The surface that this antibody Fv covers on a CENP-V/GFA domain-containing protein is made of several strands, short helical segments and neighboring loops. It mixes hydrophobic side chains with charged ones and exposed backbone.

Target sequence: MIKGQCLCGAIQYEYLGEIEQSILCYCQHCKLAQGSVAGWNSPLDQSKFRIVQGIKYLKEYFHTEHKARVFCMECASPIYSYRKDLAGVIRLRLGTVTEGSIPAPTEEFFTEQKPDFLDIKK

Starting heavy and light chains: VH: QVQLVQSGAEVKKPGSSVKVSCKASGYSFSRQVIHWVRQAPGQGLEWMGEILPGYGKTDYNQRFKGRVTITADESTSTAYMELSSLRSEDTAVYYCAREGGSPFPGLDIWGQGTLVTVSS VL: DIVMTQTPLSLSVTPGQPASISCRSSQSIKAILGQIFLHWYLQKPGQSPQLLIYEVSNRFSGVPDRFSGSGSGTDFTLKISRVEAEDVGVYYCMQMFSSPYTFGQGTKLEIK

Structure prediction before any mutation:
């Protein structure tokens, strides 16, 4: 089982499954939406995803007619996104996960927009 | 054991204030919302407001027109509800209750209740 | 405010017989992803309320399976398949979707 929350803790969620895909997206929209070098997401079965505290603090922003980005209206933490034209799937912001296993990235998108400094060996 | 233990019954005069305490034990006080609910004699339940102790975020039922103040002290794991400008219609049992979150949303643990009697 | 309306307000049942309680919300309490924040509580005589059913149909820990909840949209039902003496008390539905959170008026269950 996966558990997570927003920064302020007002929103808490759980996922009654496992994270099977770990996706890094370097497109400009993901960078702008999350204020980061990439979006880090997983497509999840919506029927297994539950808001367990703070539903009233969830706010939608429709980037396009069909795509919504959902965040905490109190602390701005992005939680998930979904498409109105793709039923049954949400894309969880894996940086909000506090309990459970997340695999190493299994897919990368828009790698031509990946910052060079992310390849620095540690 | 998860518990919410409230302060004892109080008798108050109209126009005064009351402050009811709710001491939590057995769980992470800072992470879960505490709610306040009242019940007038022979009547139903009425939600008054809530606090998330770790953040201090409150939300109030506007029916009380700013007469209710909810606070929390993390060092003692205690939530407080203060109701000011008391009226006879404020005579009720006042409950604190925890929002369960995972795995059980809803108000899963309740205090024993505190009777506040407002009489002249 | 979302008004929660319960029917009946009082119910007298012979032991072993079924009981059914209706709760209606004045507007939808269904979240973006389909969760419905409708909970049921039982207040036994002289006690604090206790959680019975969460999110329409899920039994809280230790609640007997003779209790079931159903519904969608704005119309919800709590059923007791076989009423027992320990089921006496006042049943409340509650929405926890939109502030202020609101309860139904309560349904008093008594044994005939």
């Amino acid at each position: 089982m996966i558990k997570g929350q927003c920064l302020c803790g007002a929103i808490q969620y759980e996922y009654l499954g496992e994270i099977e895909q770990s996706i890094l997206c370097y497109c400009q929209h993901c960078k702008l939406a999350q204020g980061s070098v990439a979006g880090w997401n997983s497509p999840l079965d919506q029927s297994k995803f539950r808001i367990v505290q703070g539903i009233k603090y969830l706010k939608e922003y429709f980037h396009t007619e069909h795509k919504a980005r959902v965040f905490c209206m109190e602390c701005a933490s992005p939680i998930y996104s979904y498409r109105k034209d793709l039923a049954g799937v949400i894309r969880l912001r894996l940086g909000t996960v506090t309990e459970g296993s997340i695999p190493a990235p299994t897919e990368e998108f828009f790698t031509e927009q990946k910052p060079d400094f992310l390849d620095i060996k540690k | 054991q998860v518990q919410l233990v409230q302060s004892g019954a109080e008798v108050k005069k109209p126009g005064s204030s009351v402050k009811v305490s709710c001491k939590a034990s057995g769980y992470s006080f800072s992470r879960q919302v505490i709610h306040w609910v009242r019940q007038a004699p022979g009547q139903g339940l009425e939600w008054m407001g809530e606090i998330l102790p770790g953040y201090g975020k409150t939300d109030y039922n506007q029916r009380f027109k700013g007469r209710v103040t909810i606070t929390a002290d993390e060092s003692t794991s205690t939530a407080y509800m203060e109701l000011s400008s008391l009226r006879s219609e404020d005579t009720a049992v006042y409950y604190c209750a925890r929002e369960g979150g995972s795995p059980f949303p809803g108000l899963d643990i309740w205090g024993q209740g505190t009777l506040v009697t407002v009489s002249s | 405010d979302i008004v929660m309306t319960q029917t009946p307000l009082s119910l007298s049942v012979t032991p072993g017989q079924p009981a059914s309680i209706s709760c209606r919300s004045s507007q939808s309490i269904k979240a973006i992803l389909g969760q419905i924040f409708l909970h049921w509580y039982l207040q036994k005589p002289g006690q604090s309320p206790q959680l019975l059913i969460y999110e329409v149909s899920n039994r809280f820990s230790g609640v007997p399976d003779r209790f079931s909840g159903s519904g969608s949209g704005t119309d919800f039902t709590l059923k007791i398949s076989r009423v027992e003496a320990e089921d006496v008390g006042v049943y409340y539905c509650m929405q926890m979707f939109s502030s202020p959170y609101t309860f139904g008026q309560g349904t008093k269950l008594e044994i005939k």

Numbering is sequential along each chain, and binder residues are labeled heavy or light. All structures are computer models, and every effect on binding is predicted from them rather than measured.

## Trial 1: Heavy 57 and 99

Consider heavy p.Lys57Asn + p.Glu99Leu. Heavy Lys57 lies against target Tyr57 and forms a salt bridge with target Glu74, while heavy Glu99 grazes target residues 52–54. Relative to the starting design, predicted affinity is greatly lowered. The variant cannot be placed reliably, and neither replacement can be blamed alone. The start remains the working design.

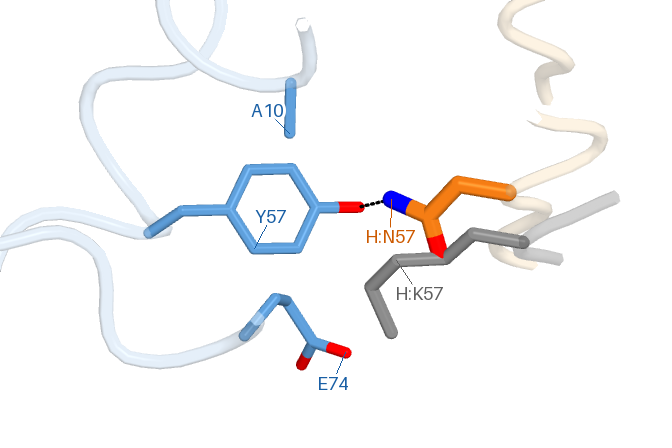
Heavy p.Lys57Asn, with the old side chain gray, the new one orange, and target Ala10, Tyr57 and Glu74 blue. Each close-up shows one of several predicted models, with close polar atoms joined by dashes; the description keeps to bonds found in a majority of the models.

## Trial 2: Heavy 101 and 102

Heavy p.Gly101Asp + p.Ser102Asp changes a CDR-H3 glycine that brushes target Val52 and a serine that hydrogen-bonds to target Glu14. The predicted effect on binding is strongly detrimental. No dependable pose emerges, but added negative charge near target Glu14 may contribute.

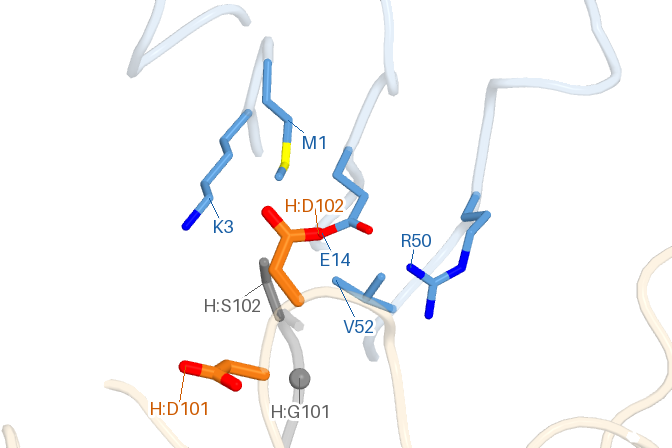
Heavy p.Gly101Asp + p.Ser102Asp, laid onto the earlier pose, with target Glu14, Arg50 and Val52.

## Trial 3: Heavy 102

With heavy p.Ser102Arg, which replaces the same partner of target Glu14, the modelled binder appears to bind far less tightly. Its placement is uncertain. Since even a complementary charge fails, the site probably needs a small side chain.

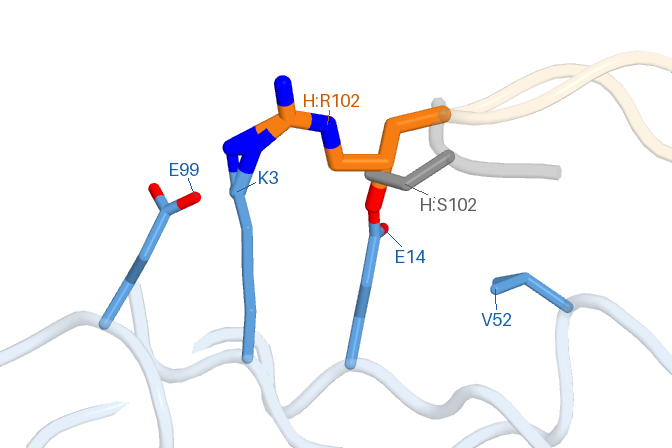
Heavy p.Ser102Arg with target Lys3, Glu14 and Val52.

## Trial 4: Heavy 55

Consider heavy p.Tyr55Phe in CDR-H2, where tyrosine rests on target Cys8. Predicted affinity is essentially neither raised nor lowered. Phenylalanine keeps the contact, suggesting that the hydroxyl is dispensable.

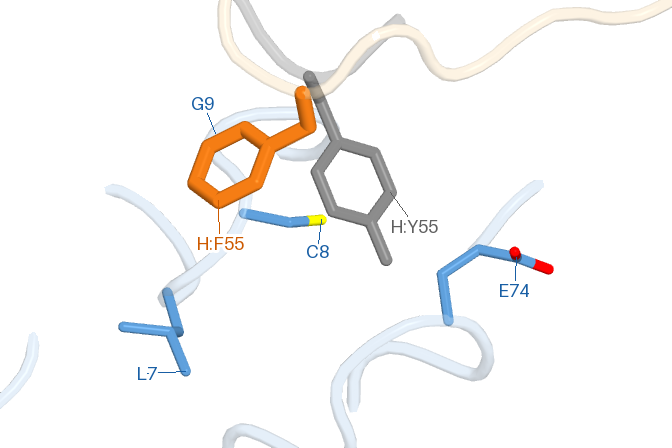
Heavy p.Tyr55Phe with target Leu7, Cys8 and Gly9.

## Trial 5: Heavy 52 and light 37

Heavy p.Leu52Gly + light p.Phe37Tyr alters a leucine covering target Gly9 and Ala10 and a ring against target Ile55. The computed effect on binding is severely detrimental, and no convincing complex forms. Lost leucine packing or an awkwardly buried hydroxyl could be responsible.

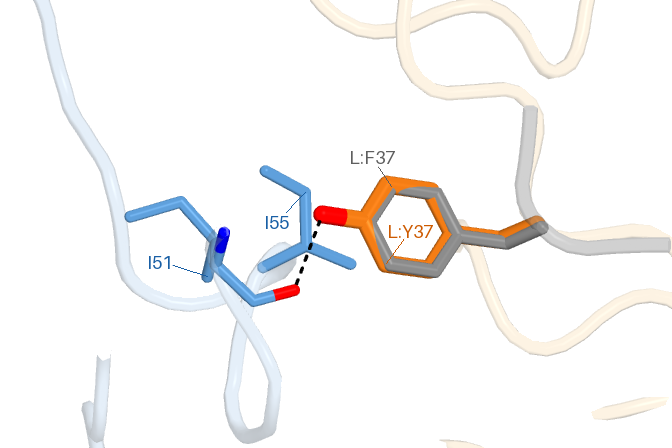
Light p.Phe37Tyr with target Ile51 and Ile55.

## Trial 6: Heavy 33 and light 33

In heavy p.Val33Ala + light p.Leu33Ile, the original valine touches target Gln53, and the leucine sits among target Gln46, Phe49, Tyr80 and Ile90. The modelled binder appears to bind about as tightly. Alanine's backbone hydrogen-bonds to target Gln53, and isoleucine keeps the leucine's partners except target Ile90. Small gains and losses may cancel.

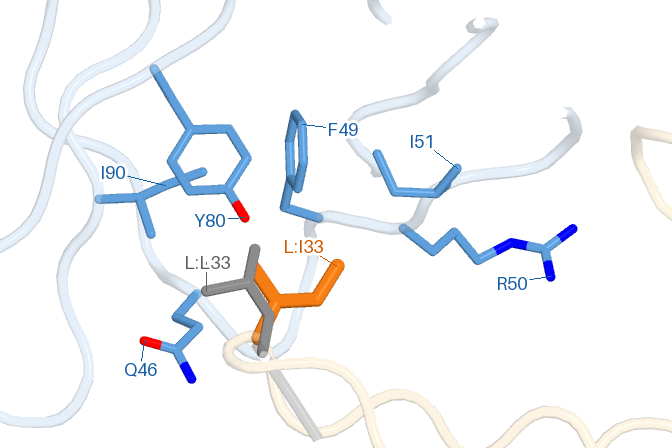
Light p.Leu33Ile with target Gln46, Phe49, Tyr80 and Ile90.

## Trial 7: Heavy 31

Consider heavy p.Arg31Leu in CDR-H1. Arginine hydrogen-bonds to target Gln5 and, through its backbone, to target Gln12 and Gln53. Predicted affinity hardly moves. Only the bond to target Gln12 survives, so the others seem to add little.

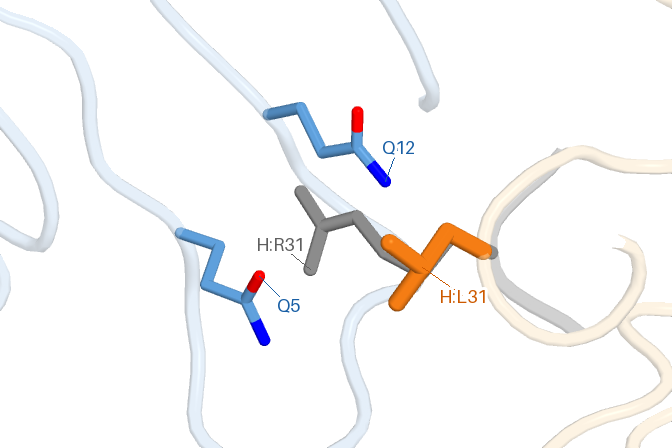
Heavy p.Arg31Leu with target Gln5 and Gln12.

## Trial 8: Light 97

Light p.Phe97Trp enlarges a CDR-L3 ring that leans on target Ile55. The predicted effect on binding is roughly neutral. Tryptophan only skims target Ile55 and Lys56, while light Leu33 gains contact with target Ile51, perhaps in compensation.

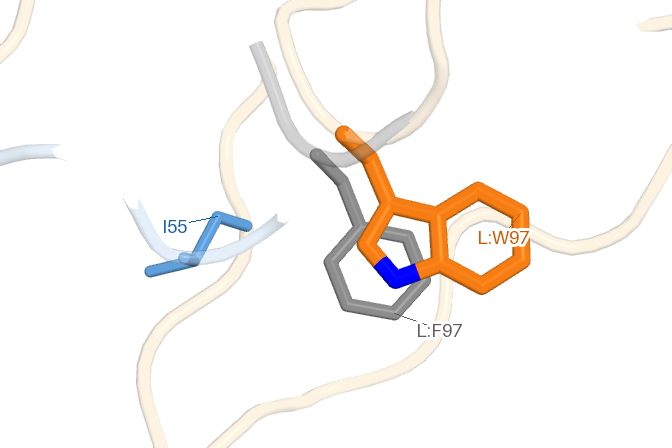
Light p.Phe97Trp with target Ile55.

## Trial 9: Heavy 33

With heavy p.Val33Phe, replacing the CDR-H1 valine against target Gln53, the modelled binder appears to bind more tightly. The ring retains that contact and reaches target Ala10 and Tyr57, although heavy Pro105 leaves target Val52. Phenylalanine probably fills space that valine leaves open. This variant becomes the working design.

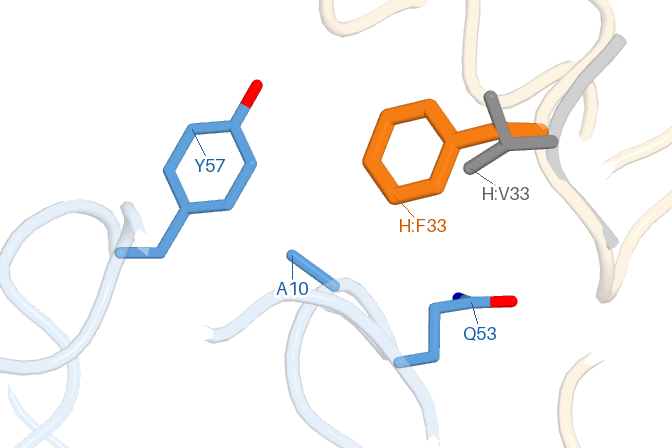
Heavy p.Val33Phe with target Ala10, Gln53 and Tyr57.

## Trial 10: Heavy 31

Consider heavy p.Arg31Asn. In the working design, the arginine bonds to target Gln12 and Gln53 through its backbone. Expected affinity stays about level. Asparagine preserves both bonds, as befits contacts that need no particular side chain.

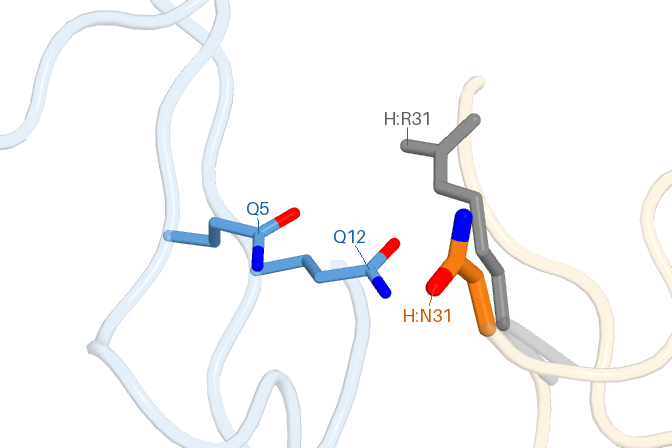
Heavy p.Arg31Asn with target Gln5 and Gln12.

## Trial 11: Heavy 31 and light 37

Heavy p.Arg31His + light p.Phe37Val changes that arginine and the CDR-L1 ring on target Ile55. The computed effect on binding is about neutral. Histidine keeps the backbone bonds and valine still meets target Ile55, suggesting that a smaller hydrophobic group suffices there.

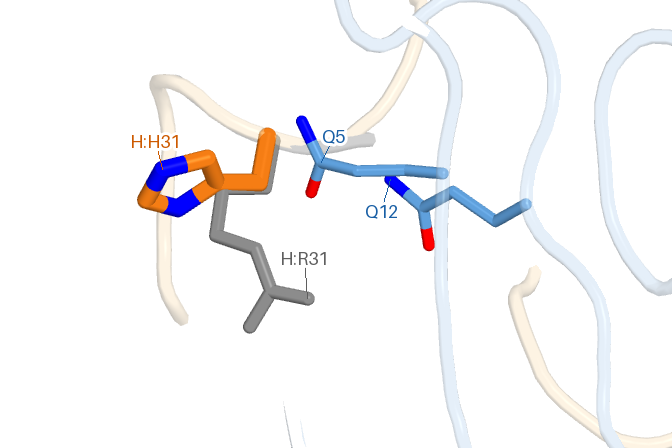
Heavy p.Arg31His with target Gln5 and Gln12.

## Trial 12: Heavy 50

Heavy p.Glu50Tyr replaces a CDR-H2 glutamate that forms a salt bridge with target Lys56 and a hydrogen bond with target Tyr57. The binder is predicted to bind much less tightly. No trustworthy pose is found. The likely causes are the lost charge pair and the ring's bulk.

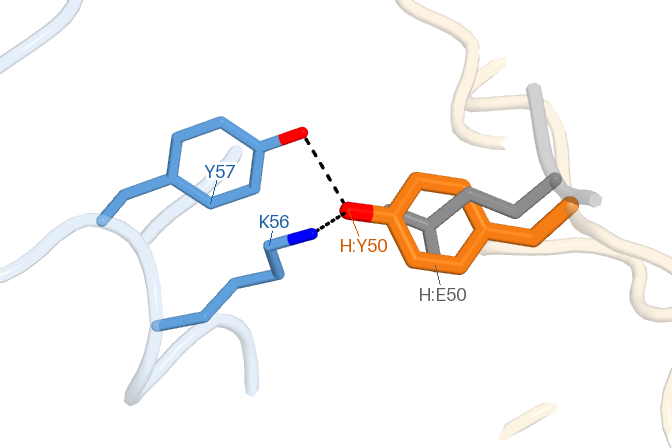
Heavy p.Glu50Tyr with target Lys56 and Tyr57.

## Trial 13: Light 35

Consider light p.Gln35Leu in CDR-L1. Glutamine lies along target Arg50 and Ile51 and hydrogen-bonds to the latter's backbone. Predicted affinity falls sharply. Leucine meets target Ile55 in a shifted pose, with heavy Asp59 losing its salt bridge to target Lys56 and heavy Ser102 its bond to target Glu14. The amide may therefore hold the binder in register.

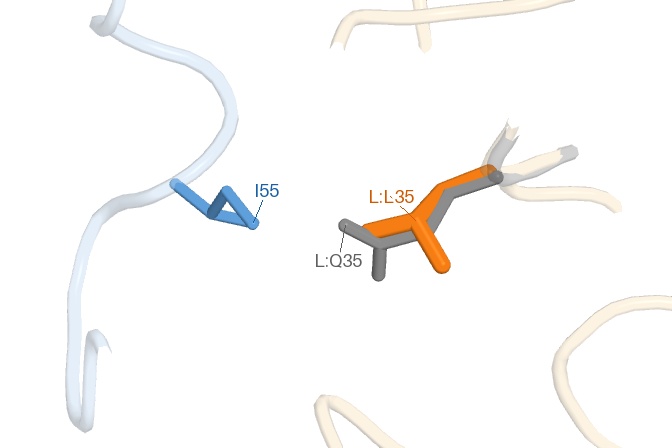
Light p.Gln35Leu with target Ile55, the old binder laid onto the new pose.

## Trial 14: Light 32

Light p.Ile32Glu replaces a CDR-L1 isoleucine touching target Glu60 and Tyr82. The predicted effect on binding is favorable. Glutamate stays against target Tyr82 and adds a hydrogen bond to it, which may outweigh repulsion from nearby target Glu60. The replacement joins the working design.

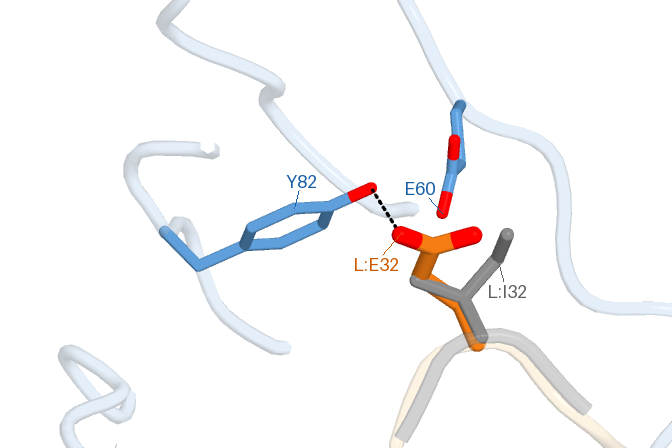
Light p.Ile32Glu with target Glu60 and Tyr82.

## Trial 15: Light 35

With light p.Gln35Phe, replacing the amide bonded to the backbone of target Ile51, the modelled binder appears to bind far less tightly. The ring merely grazes target Phe49, and light Glu55 loses its salt bridge with target Arg50. Hydrophobic bulk seems a poor substitute for the hydrogen bond.

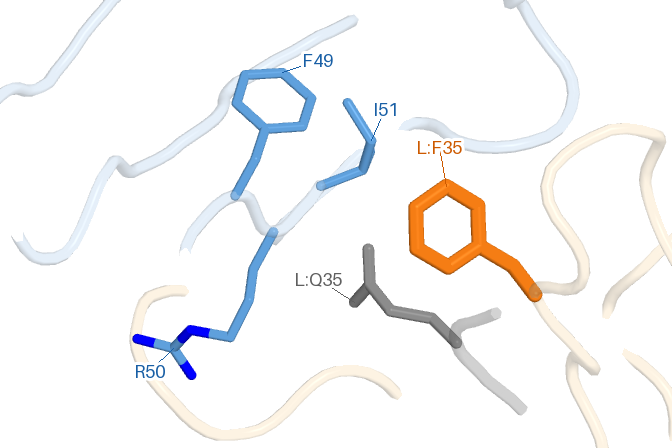
Light p.Gln35Phe with target Phe49, Arg50 and Ile51.

## Trial 16: Heavy 57 and 99

Consider heavy p.Lys57Ile + p.Glu99Phe. The lysine contacts target Tyr57 and pairs with target Glu74, while the glutamate scarcely reaches target Gln53 and Gly54. Relative to the working design, predicted affinity is raised. Isoleucine nestles against target Cys8, Tyr57 and Glu74, and phenylalanine against target Gln53.

Added packing plausibly repays the lost salt bridge. The contrast with asparagine and leucine in trial 1 suggests that side-chain fit matters beyond simply removing charge. Both replacements are carried forward, though their separate contributions are unknown.

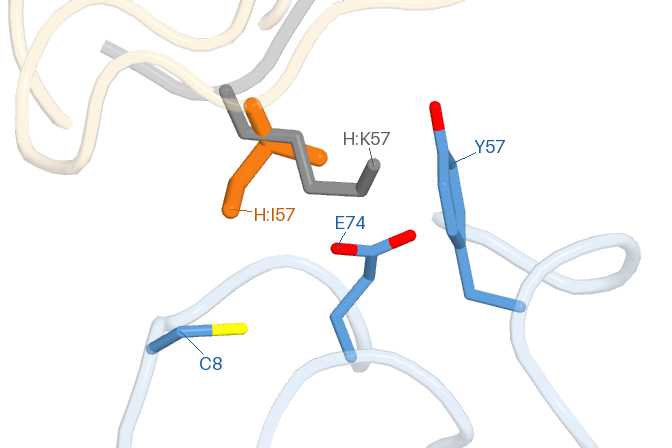
Heavy p.Lys57Ile with target Cys8, Tyr57 and Glu74.

## Trial 17: Light 35

Light p.Gln35Lys exchanges the glutamine lying along target Arg50 and Ile51. The predicted effect on binding is strongly detrimental, and the pose is unresolved. Lysine probably cannot reproduce the amide's hydrogen bonding, and target Arg50 may repel it.

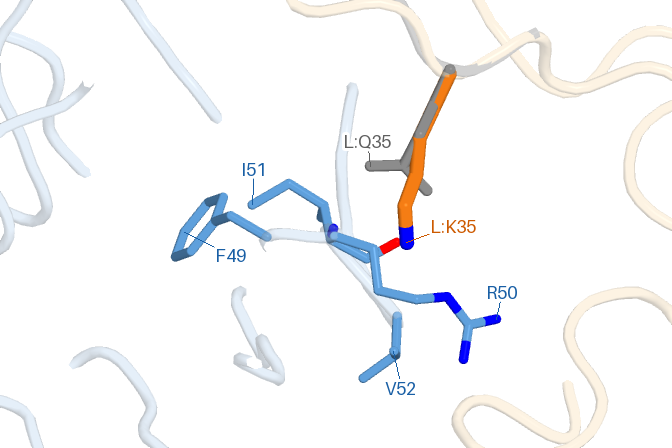
Light p.Gln35Lys, laid onto the earlier pose, with target Phe49, Arg50, Ile51 and Val52.

## The resulting design

The best design carries heavy p.Val33Phe + p.Lys57Ile + p.Glu99Phe and light p.Ile32Glu. It is predicted to bind far better than the start, with a confidently modelled interface.

Final chains: VH: QVQLVQSGAEVKKPGSSVKVSCKASGYSFSRQFIHWVRQAPGQGLEWMGEILPGYGITDYNQRFKGRVTITADESTSTAYMELSSLRSEDTAVYYCARFGGSPFPGLDIWGQGTLVTVSS VL: DIVMTQTPLSLSVTPGQPASISCRSSQSIKAELGQIFLHWYLQKPGQSPQLLIYEVSNRFSGVPDRFSGSGSGTDFTLKISRVEAEDVGVYYCMQMFSSPYTFGQGTKLEIK

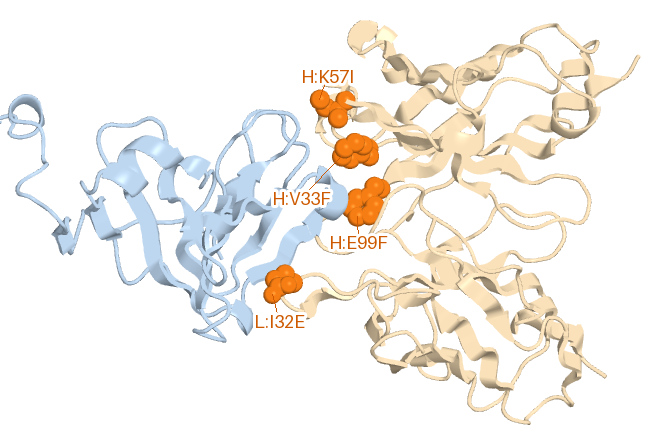
The final complex, with the target pale blue, the binder pale orange and the replaced side chains as orange spheres.

The predictions favor hydrophobic packing around target Cys8, Ala10, Gln53 and Tyr57, supplied by phenylalanine at heavy 33 and by heavy Ile57 and Phe99 as a pair. They also favor glutamate at light 32, although its hydrogen bond to target Tyr82 is absent from the final model, leaving that gain only partly explained.

Three polar residues appear to anchor the interface: light Gln35 at the backbone of target Ile51, heavy Glu50 at target Lys56, and the small heavy Ser102 at target Glu14. Heavy 31 tolerates varied side chains, while heavy 55 and light 33, 37 and 97 accept certain hydrophobic alternatives without gain. The predictions disfavor hydrophobic or basic residues at light 35, tyrosine at heavy 50 and arginine at heavy 102. On the evidence of paired replacements only, they also disfavor aspartates at heavy 101 and 102, heavy Gly52 with light Tyr37, and heavy Asn57 with heavy Leu99.